Recognition of a MoaD/ThiS family protein by a helical minibinder

The target is a MoaD/ThiS family protein from Thermogladius, or possibly one domain of it. The site spans several strands and their adjoining loops, and presents a mixture of nonpolar, polar and charged side chains.

Target sequence: MLEVYIKAYGVLGDYVREGRYTFREGVTVRELVETLVPLEVRRRFSIVVFVNDEPAPESRVVYNGDRVVLLPPSSGG

Starting sequence of the 83-residue binder: PSEEERRLTEVAEASPEVAEEFLSIIEAGKRSEARELVRRVAASGKVSPEQAEALFRAADDELLLNHAIRLFYEVLDRRRRAQ

The predicted pose of the binder on its target:
């Protein structure tokens, strides 16, 4: 099992509580977001993800000790 | 972190109200108005020319915009927690 630190900003902060979360080995950014963010929110917003201060694609594998930041999208996308 | 990211962090640390207004504009879907905010900030003389350039680039470049949004939220969050 992995432990990752997750923080969500803007409107996403209403849905994702900041803290440490546990996931299986090999979890991707997409799977992490699907676990953390309700479907109705994911349908309304494209969520921007950073891992360790770098933008992360949905296919990025998350590792133990990673810091993950969730942002609402910019309008210019 | 890149030089542009460092300058964006400096803007939010020195002028948290600028960071707040920038985020408010982006969250409202008014990205086109961000350039006008940056013009006003640059004219005020409260940021360096390099900081102003970083802000202008963040208004135009989606990758840098996402960095700016993250950095601004992080600086504002740190300041709130320090109270």
């Amino acid at each position: 099992m992995l432990e990752v630190y997750i923080k969500a900003y803007g409107v996403l902060g209403d849905y994702v509580r900041e803290g440490r979360y546990t996931f299986r080995e090999g979890v991707t950014v997409r799977e992490l977001v699907e676990t953390l963010v309700p479907l109705e929110v994911r349908r309304r917003f494209s969520i921007v993800v950073f891992v360790n201060d770098e933008p992360a694609p949905e296919s990025r594998v998350v590792y133990n000790g990673d810091r993950v930041v969730l942002l609402p999208p910019s309008s210019g996308g | 972190p890149s030089e542009e990211e460092r300058r964006l962090t400096e803007v939010a640390e020195a002028s948290p109200e600028v960071a707040e207004e920038f985020l408010s504009i982006i969250e409202a879907g008014k990205r086109s108005e961000a350039r006008e905010l940056v013009r006003r900030v640059a004219a005020s003389g409260k940021v360096s020319p390099e900081q102003a350039e970083a802000l202008f680039r963040a208004a135009d470049d989606e990758l840098l915009l996402n960095h700016a949004i993250r950095l601004f939220y992080e600086v504002l969050d740190r300041r709130r927690r320090a109270q």

All structures and binding effects here are computed and await experimental confirmation. Each mutant is made from, and compared with, the best design so far, called the parent sequence. At the start, the binder meets the target mainly through its fifth helix.

The first mutant combines R31K, N66D and R81H. Binder Arg31, in the third helix, has no steady contact. In the fifth, Asn66 rests on target Val48 and Phe50, and Arg81 forms a salt bridge with target Glu18. Binding is predicted to be weaker than in the parent sequence. Lys31 reaches target Gly77 and Asp66 keeps the old packing, but His81 disengages. The lost salt bridge or the new charge beside nonpolar residues could be responsible.

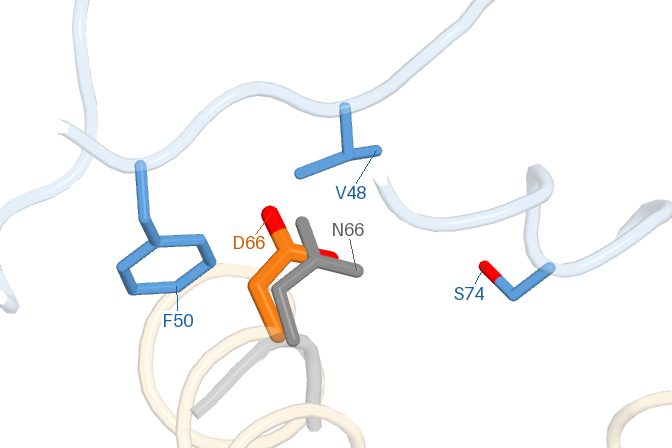
N66D beside target Val48, Phe50 and Ser74, with the old side chain gray, the new one orange and target residues blue. Dashes in these pictures mark polar contacts in a single prediction; only those that persist from model to model count as bonds in the text.

E74T replaces a fifth-helix glutamate that lies against target Tyr9, near the like charge of target Asp53. The change hurts predicted binding. Thr74 only grazes Tyr9, which suggests that reaching the ring is worth more than relieving the repulsion.

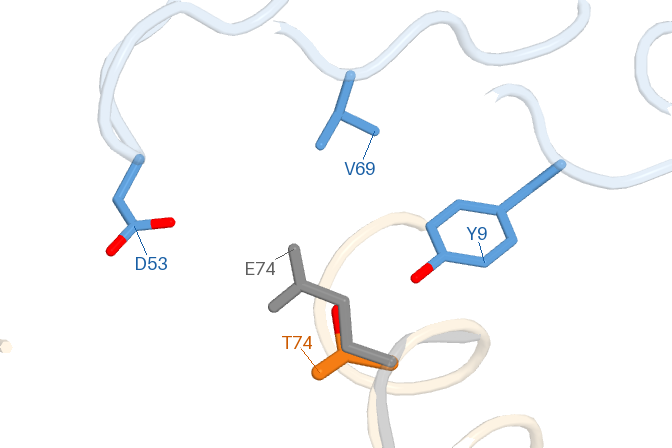
E74T with target Tyr9, Asp53 and Val69.

R70F replaces a fifth-helix arginine that lies on target Phe50 and holds target Asp53 by a salt bridge and a hydrogen bond to its backbone. Taken on its own, it appears to favor binding in the model, and the mutant becomes the parent sequence. Phe70 gives up the polar bonds but packs against target Phe50, Asp53 and now Val69, so an aromatic ring probably suits this largely nonpolar patch better. Elsewhere, binder Glu27, Glu62 and Glu74 gain hydrogen bonds to the target's Val11 backbone, Ser74 and Tyr9, respectively, while binder Leu63 loosens from target Pro55.

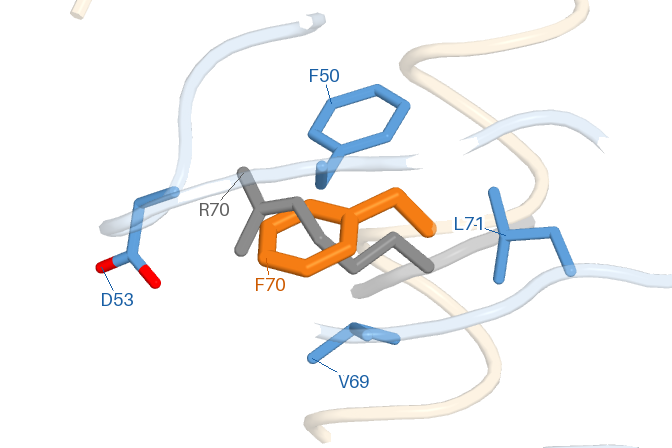
R70F with target Phe50, Asp53, Val69 and Leu71.

R31S, F70L and E74R come together. Binder Arg31 brushes target Ser75, Phe70 occupies the nonpolar patch, and Glu74 now bonds with both Tyr9 and Arg67 of the target. This mutant is expected to bind far less avidly than the parent sequence. Ser31 stays marginal, Leu70 loses target Asp53, and Arg74 pairs with that aspartate while abandoning Tyr9 and Arg67. The hydrogen bonds from binder Glu27 and Glu62 also disappear. The new salt bridge seemingly cannot repay these losses.

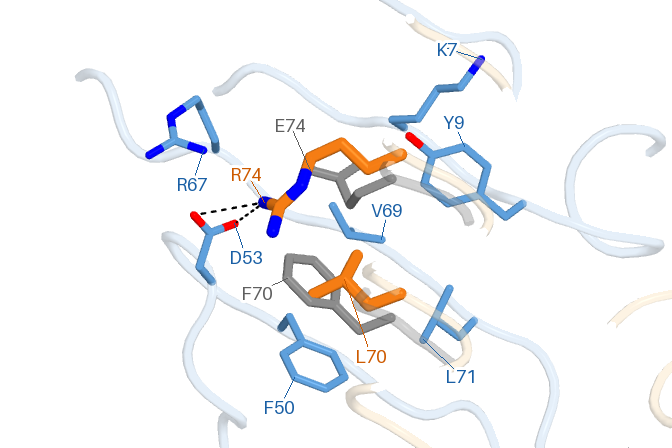
F70L and E74R with target Tyr9, Phe50, Asp53, Arg67 and Val69.

N66Y enlarges the binder residue lying on target Val48 and Phe50. Should it be made, recognition is predicted to continue essentially unaltered, and the parent sequence is retained. Tyr66 keeps that packing and hydrogen-bonds to target Ser74, but binder Glu62 loses its bond to the same serine, perhaps an even exchange.

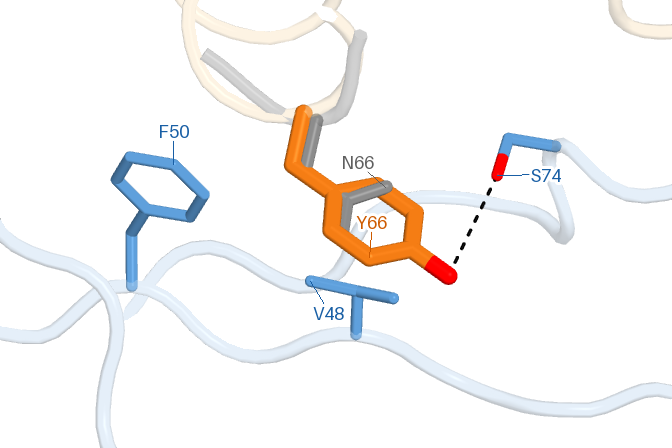
N66Y with target Val48, Phe50 and Ser74.

R31N, E62R and I69V lie along the target's C-terminal stretch, where binder Arg31 brushes Ser75, binder Glu62 bonds to Ser74, and binder Ile69 touches Leu71 and Ser74. The mutant roughly ties the parent sequence on computed affinity and is not carried forward. Asn31 makes only glancing contacts, Arg62 lies against target Ser75, and Val69 keeps target Leu71. The particular contacts with Ser74 appear dispensable.

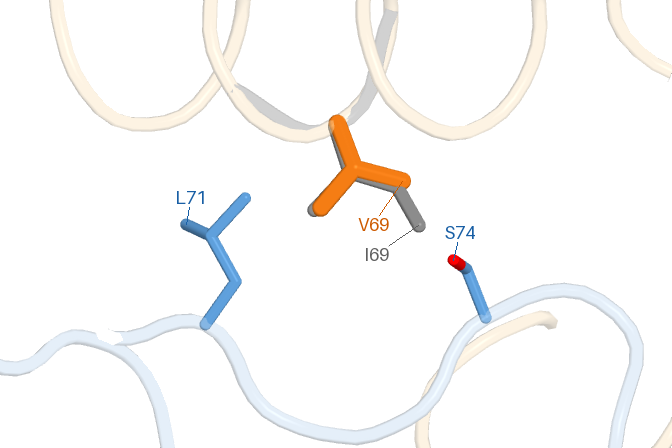
I69V with target Leu71 and Ser74.

F70Q, D77N and R81T alter the fifth helix. Binder Phe70 covers the nonpolar patch, Asp77 pairs with target Lys7 and touches target Tyr9, and Arg81 pairs with target Glu18. The modelled association is far weaker than in the parent sequence. No reliable placement of the binder emerges, so new contacts cannot be described. Removing the ring and the salt bridges together plausibly leaves too little to anchor the helix.

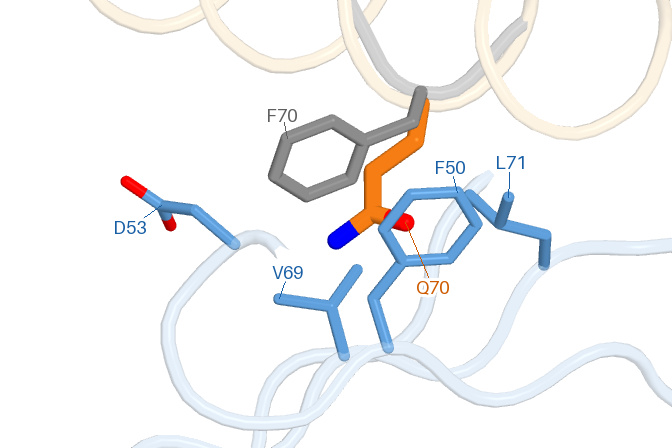
F70Q, overlaid on the parent sequence's pose, with target Phe50, Asp53, Val69 and Leu71.

N66S and E74D shorten binder Asn66, which lies on target Val48 and Phe50, and binder Glu74, which bonds to target Tyr9 and Arg67. The changes hurt predicted binding severely. Both new side chains only skim the target, although binder Glu27 gains contact with target Gly10. Aspartate keeps the charge yet loses the hydrogen bond and salt bridge, suggesting that length matters at position 74.

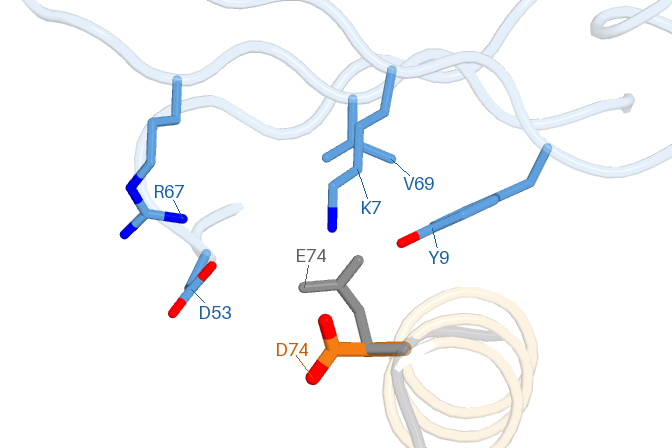
E74D with target Lys7, Tyr9, Asp53, Arg67 and Val69.

I26V and H67Y change binder Ile26, a second-helix residue against target Ser74, and binder His67, a fifth-helix residue against target Phe50 and Pro55. Taken as a pair, they appear to favor binding in the model, and both enter the parent sequence. Val26 touches the target only lightly, while Tyr67 preserves the packing and adds a hydrogen bond to target Glu54. Binder Glu27 trades its backbone bond for contact with target Pro72, and binder Glu62 releases Ser74. Tyrosine's longer reach is a plausible source of the gain, but neither substitution is tested alone.

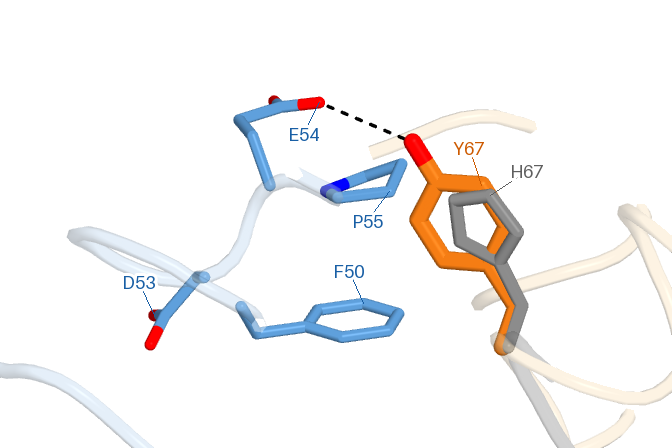
H67Y with target Phe50, Asp53, Glu54 and Pro55.

Y73F removes the hydroxyl from a fifth-helix ring that lies on target Tyr9, Gly10 and Pro72. The mutant is expected to bind about as well as the parent sequence, which stays in place. Phe73 keeps the same neighbors, and binder Glu27 regains its bond to the target's Val11 backbone. The ring seems to do the work here.

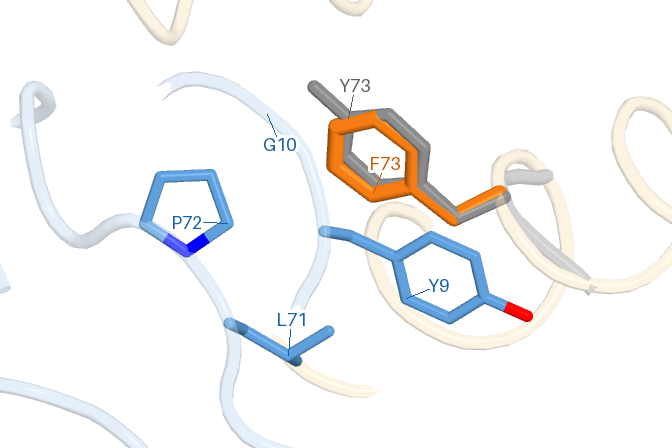
Y73F with target Tyr9, Gly10, Leu71 and Pro72.

E74Y puts a ring in place of the glutamate bonded to target Tyr9 and Arg67. With this substitution, recognition is predicted to deteriorate. Tyr74 makes neither bond and scarcely meets Tyr9, so bulk is apparently no replacement for a well-placed carboxylate.

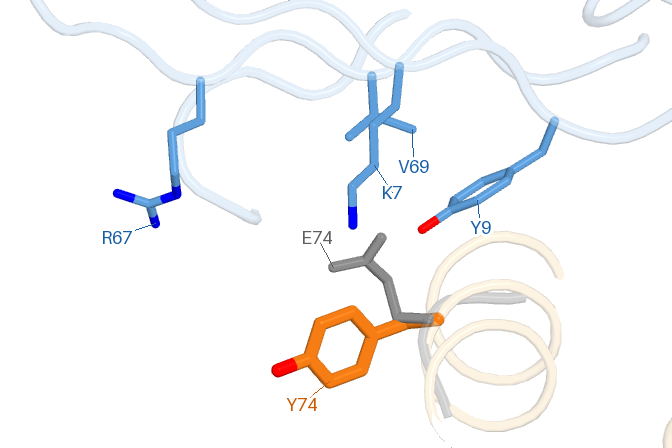
E74Y with target Lys7, Tyr9, Arg67 and Val69.

L63F and I69E change binder Leu63, in faint contact with target Pro55, and binder Ile69, set against target Leu71 and Ser74. The mutant loses to the parent sequence on computed affinity. Phe63 settles onto Pro55, but Glu69 keeps only Ser74, and binder Glu27 leaves target Pro72. The likely cost is a charge where a nonpolar side chain had covered Leu71.

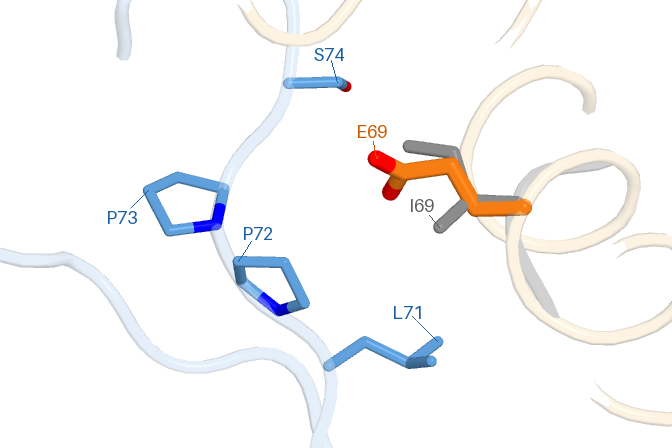
I69E with target Leu71, Pro72, Pro73 and Ser74.

I69V, now alone, trims the same isoleucine beside target Leu71 and Ser74. Predicted binding is about as strong as in the parent sequence, which keeps isoleucine. Val69 holds Leu71, while binder Val26 takes up contact with Ser74. A smaller nonpolar residue seems sufficient.

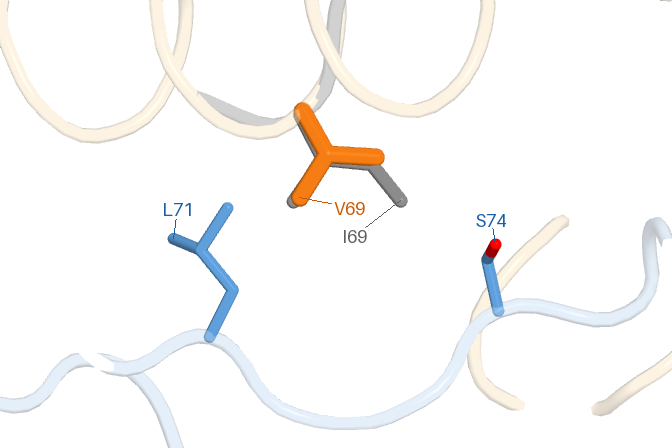
I69V with target Leu71 and Ser74.

N66S and Y67F alter binder Asn66, on target Val48 and Phe50, and binder Tyr67, which rests on target Phe50 and Pro55 and bonds to target Glu54. The pair is roughly neutral for modelled binding and is not adopted. Ser66 retains only Phe50, and Phe67 keeps its packing without the hydrogen bond. That bond therefore looks inessential, and the tolerance of serine here points to E74D as the larger liability in the earlier N66S mutant.

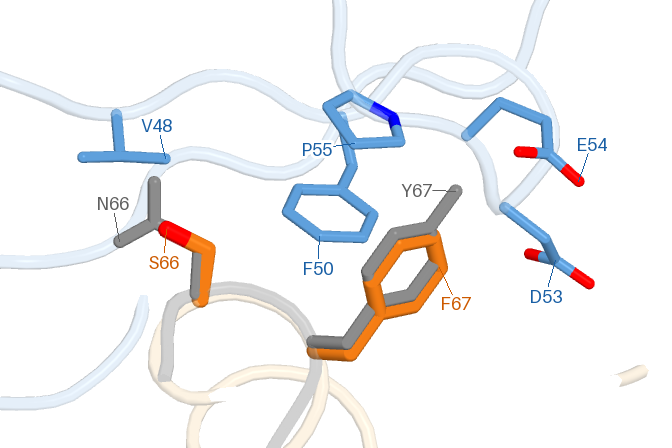
Y67F and N66S with target Val48, Phe50, Asp53, Glu54 and Pro55.

E5K, L8F and E27L lie outside the fifth helix. Binder Glu5 and Leu8, in the first helix, make no lasting target contact, and Glu27, in the second, touches target Pro72. Taken together, they appear to favor computed binding, and all three join the parent sequence. Lys5 forms a salt bridge with target Glu54, Phe8 remains out of contact, and Leu27 stays on Pro72. Binder Tyr67 and Tyr73 gain packing against target Glu54 and Leu71, respectively. Both the complementary charge and a nonpolar partner for proline may contribute, though their shares cannot be separated.

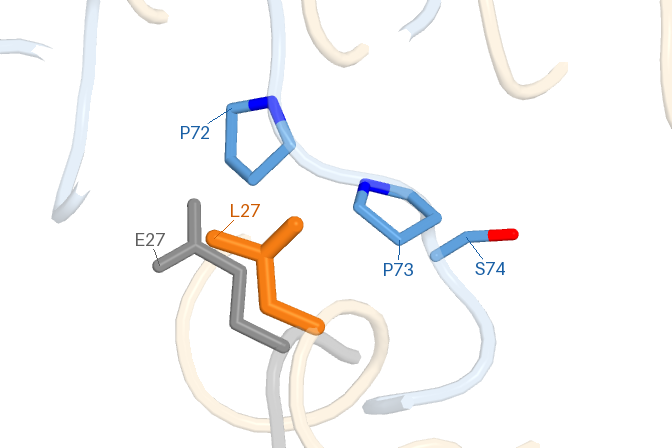
E27L with target Pro72, Pro73 and Ser74.

V26R, L63Q and F70M change binder Val26, which grazes target Ser74 and Ser75, Leu63, which grazes target Pro55, and Phe70 on the nonpolar patch. Should all three be made, recognition is predicted to deteriorate sharply. Arg26 remains marginal, Gln63 loses contact, and Met70 keeps target Phe50 and Asp53 but exchanges Val69 for Leu71. Binder Leu27 gains target Ser74. A flexible chain may replace the ring poorly, but these modest shifts do not explain so large a loss.

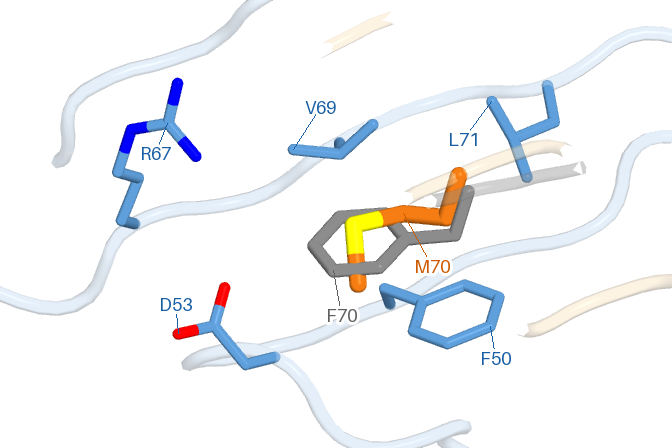
F70M with target Phe50, Asp53, Arg67, Val69 and Leu71.

N66L and F70L replace binder Asn66, on target Val48 and Phe50, and binder Phe70, on target Phe50, Asp53 and Val69. Against the parent sequence, the mutant loses on predicted affinity. Leu66 keeps the old contacts, but Leu70 again misses Asp53, and binder Ile69 slips off target Leu71. Since position 66 has tolerated other side chains, the missing ring is the likelier cause.

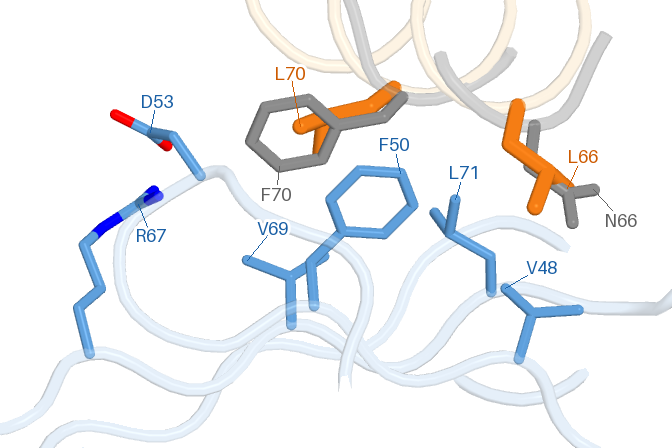
F70L and N66L with target Val48, Phe50, Asp53, Val69 and Leu71.

The best design overall carries E5K, L8F, I26V, E27L, H67Y and R70F. It is predicted to bind far better than the starting design, through a confidently modelled interface.

Final sequence: PSEEKRRFTEVAEASPEVAEEFLSIVLAGKRSEARELVRRVAASGKVSPEQAEALFRAADDELLLNYAIFLFYEVLDRRRRAQ

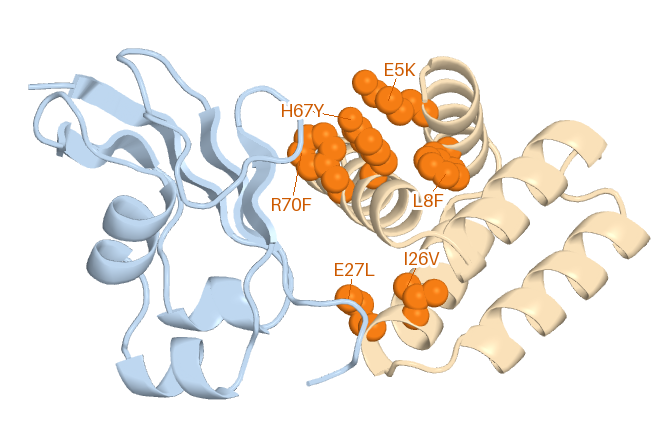
The final complex, with the target pale blue, the binder pale orange and side chains that differ from the start as orange spheres.

The predictions favor a binder helix that covers target Phe50, Val69 and Leu71 with nonpolar side chains and places charged partners around them. On the binder, they favor phenylalanine at 70, tyrosine or phenylalanine at 67 and 73, and isoleucine or valine at 69. Position 74 does best with glutamate, which reaches target Tyr9 and Arg67, whereas position 66 accepts a range of sizes. Binder Lys5, Asp77 and Arg81 pair with target Glu54, Lys7 and Glu18, respectively, and binder Leu27 covers target Pro72, although the evidence for these comes only from combined substitutions. The predictions argue against shortening or replacing Glu74 and, less directly, against a charge at 69, a nonaromatic residue at 70, or loss of the outlying salt bridges.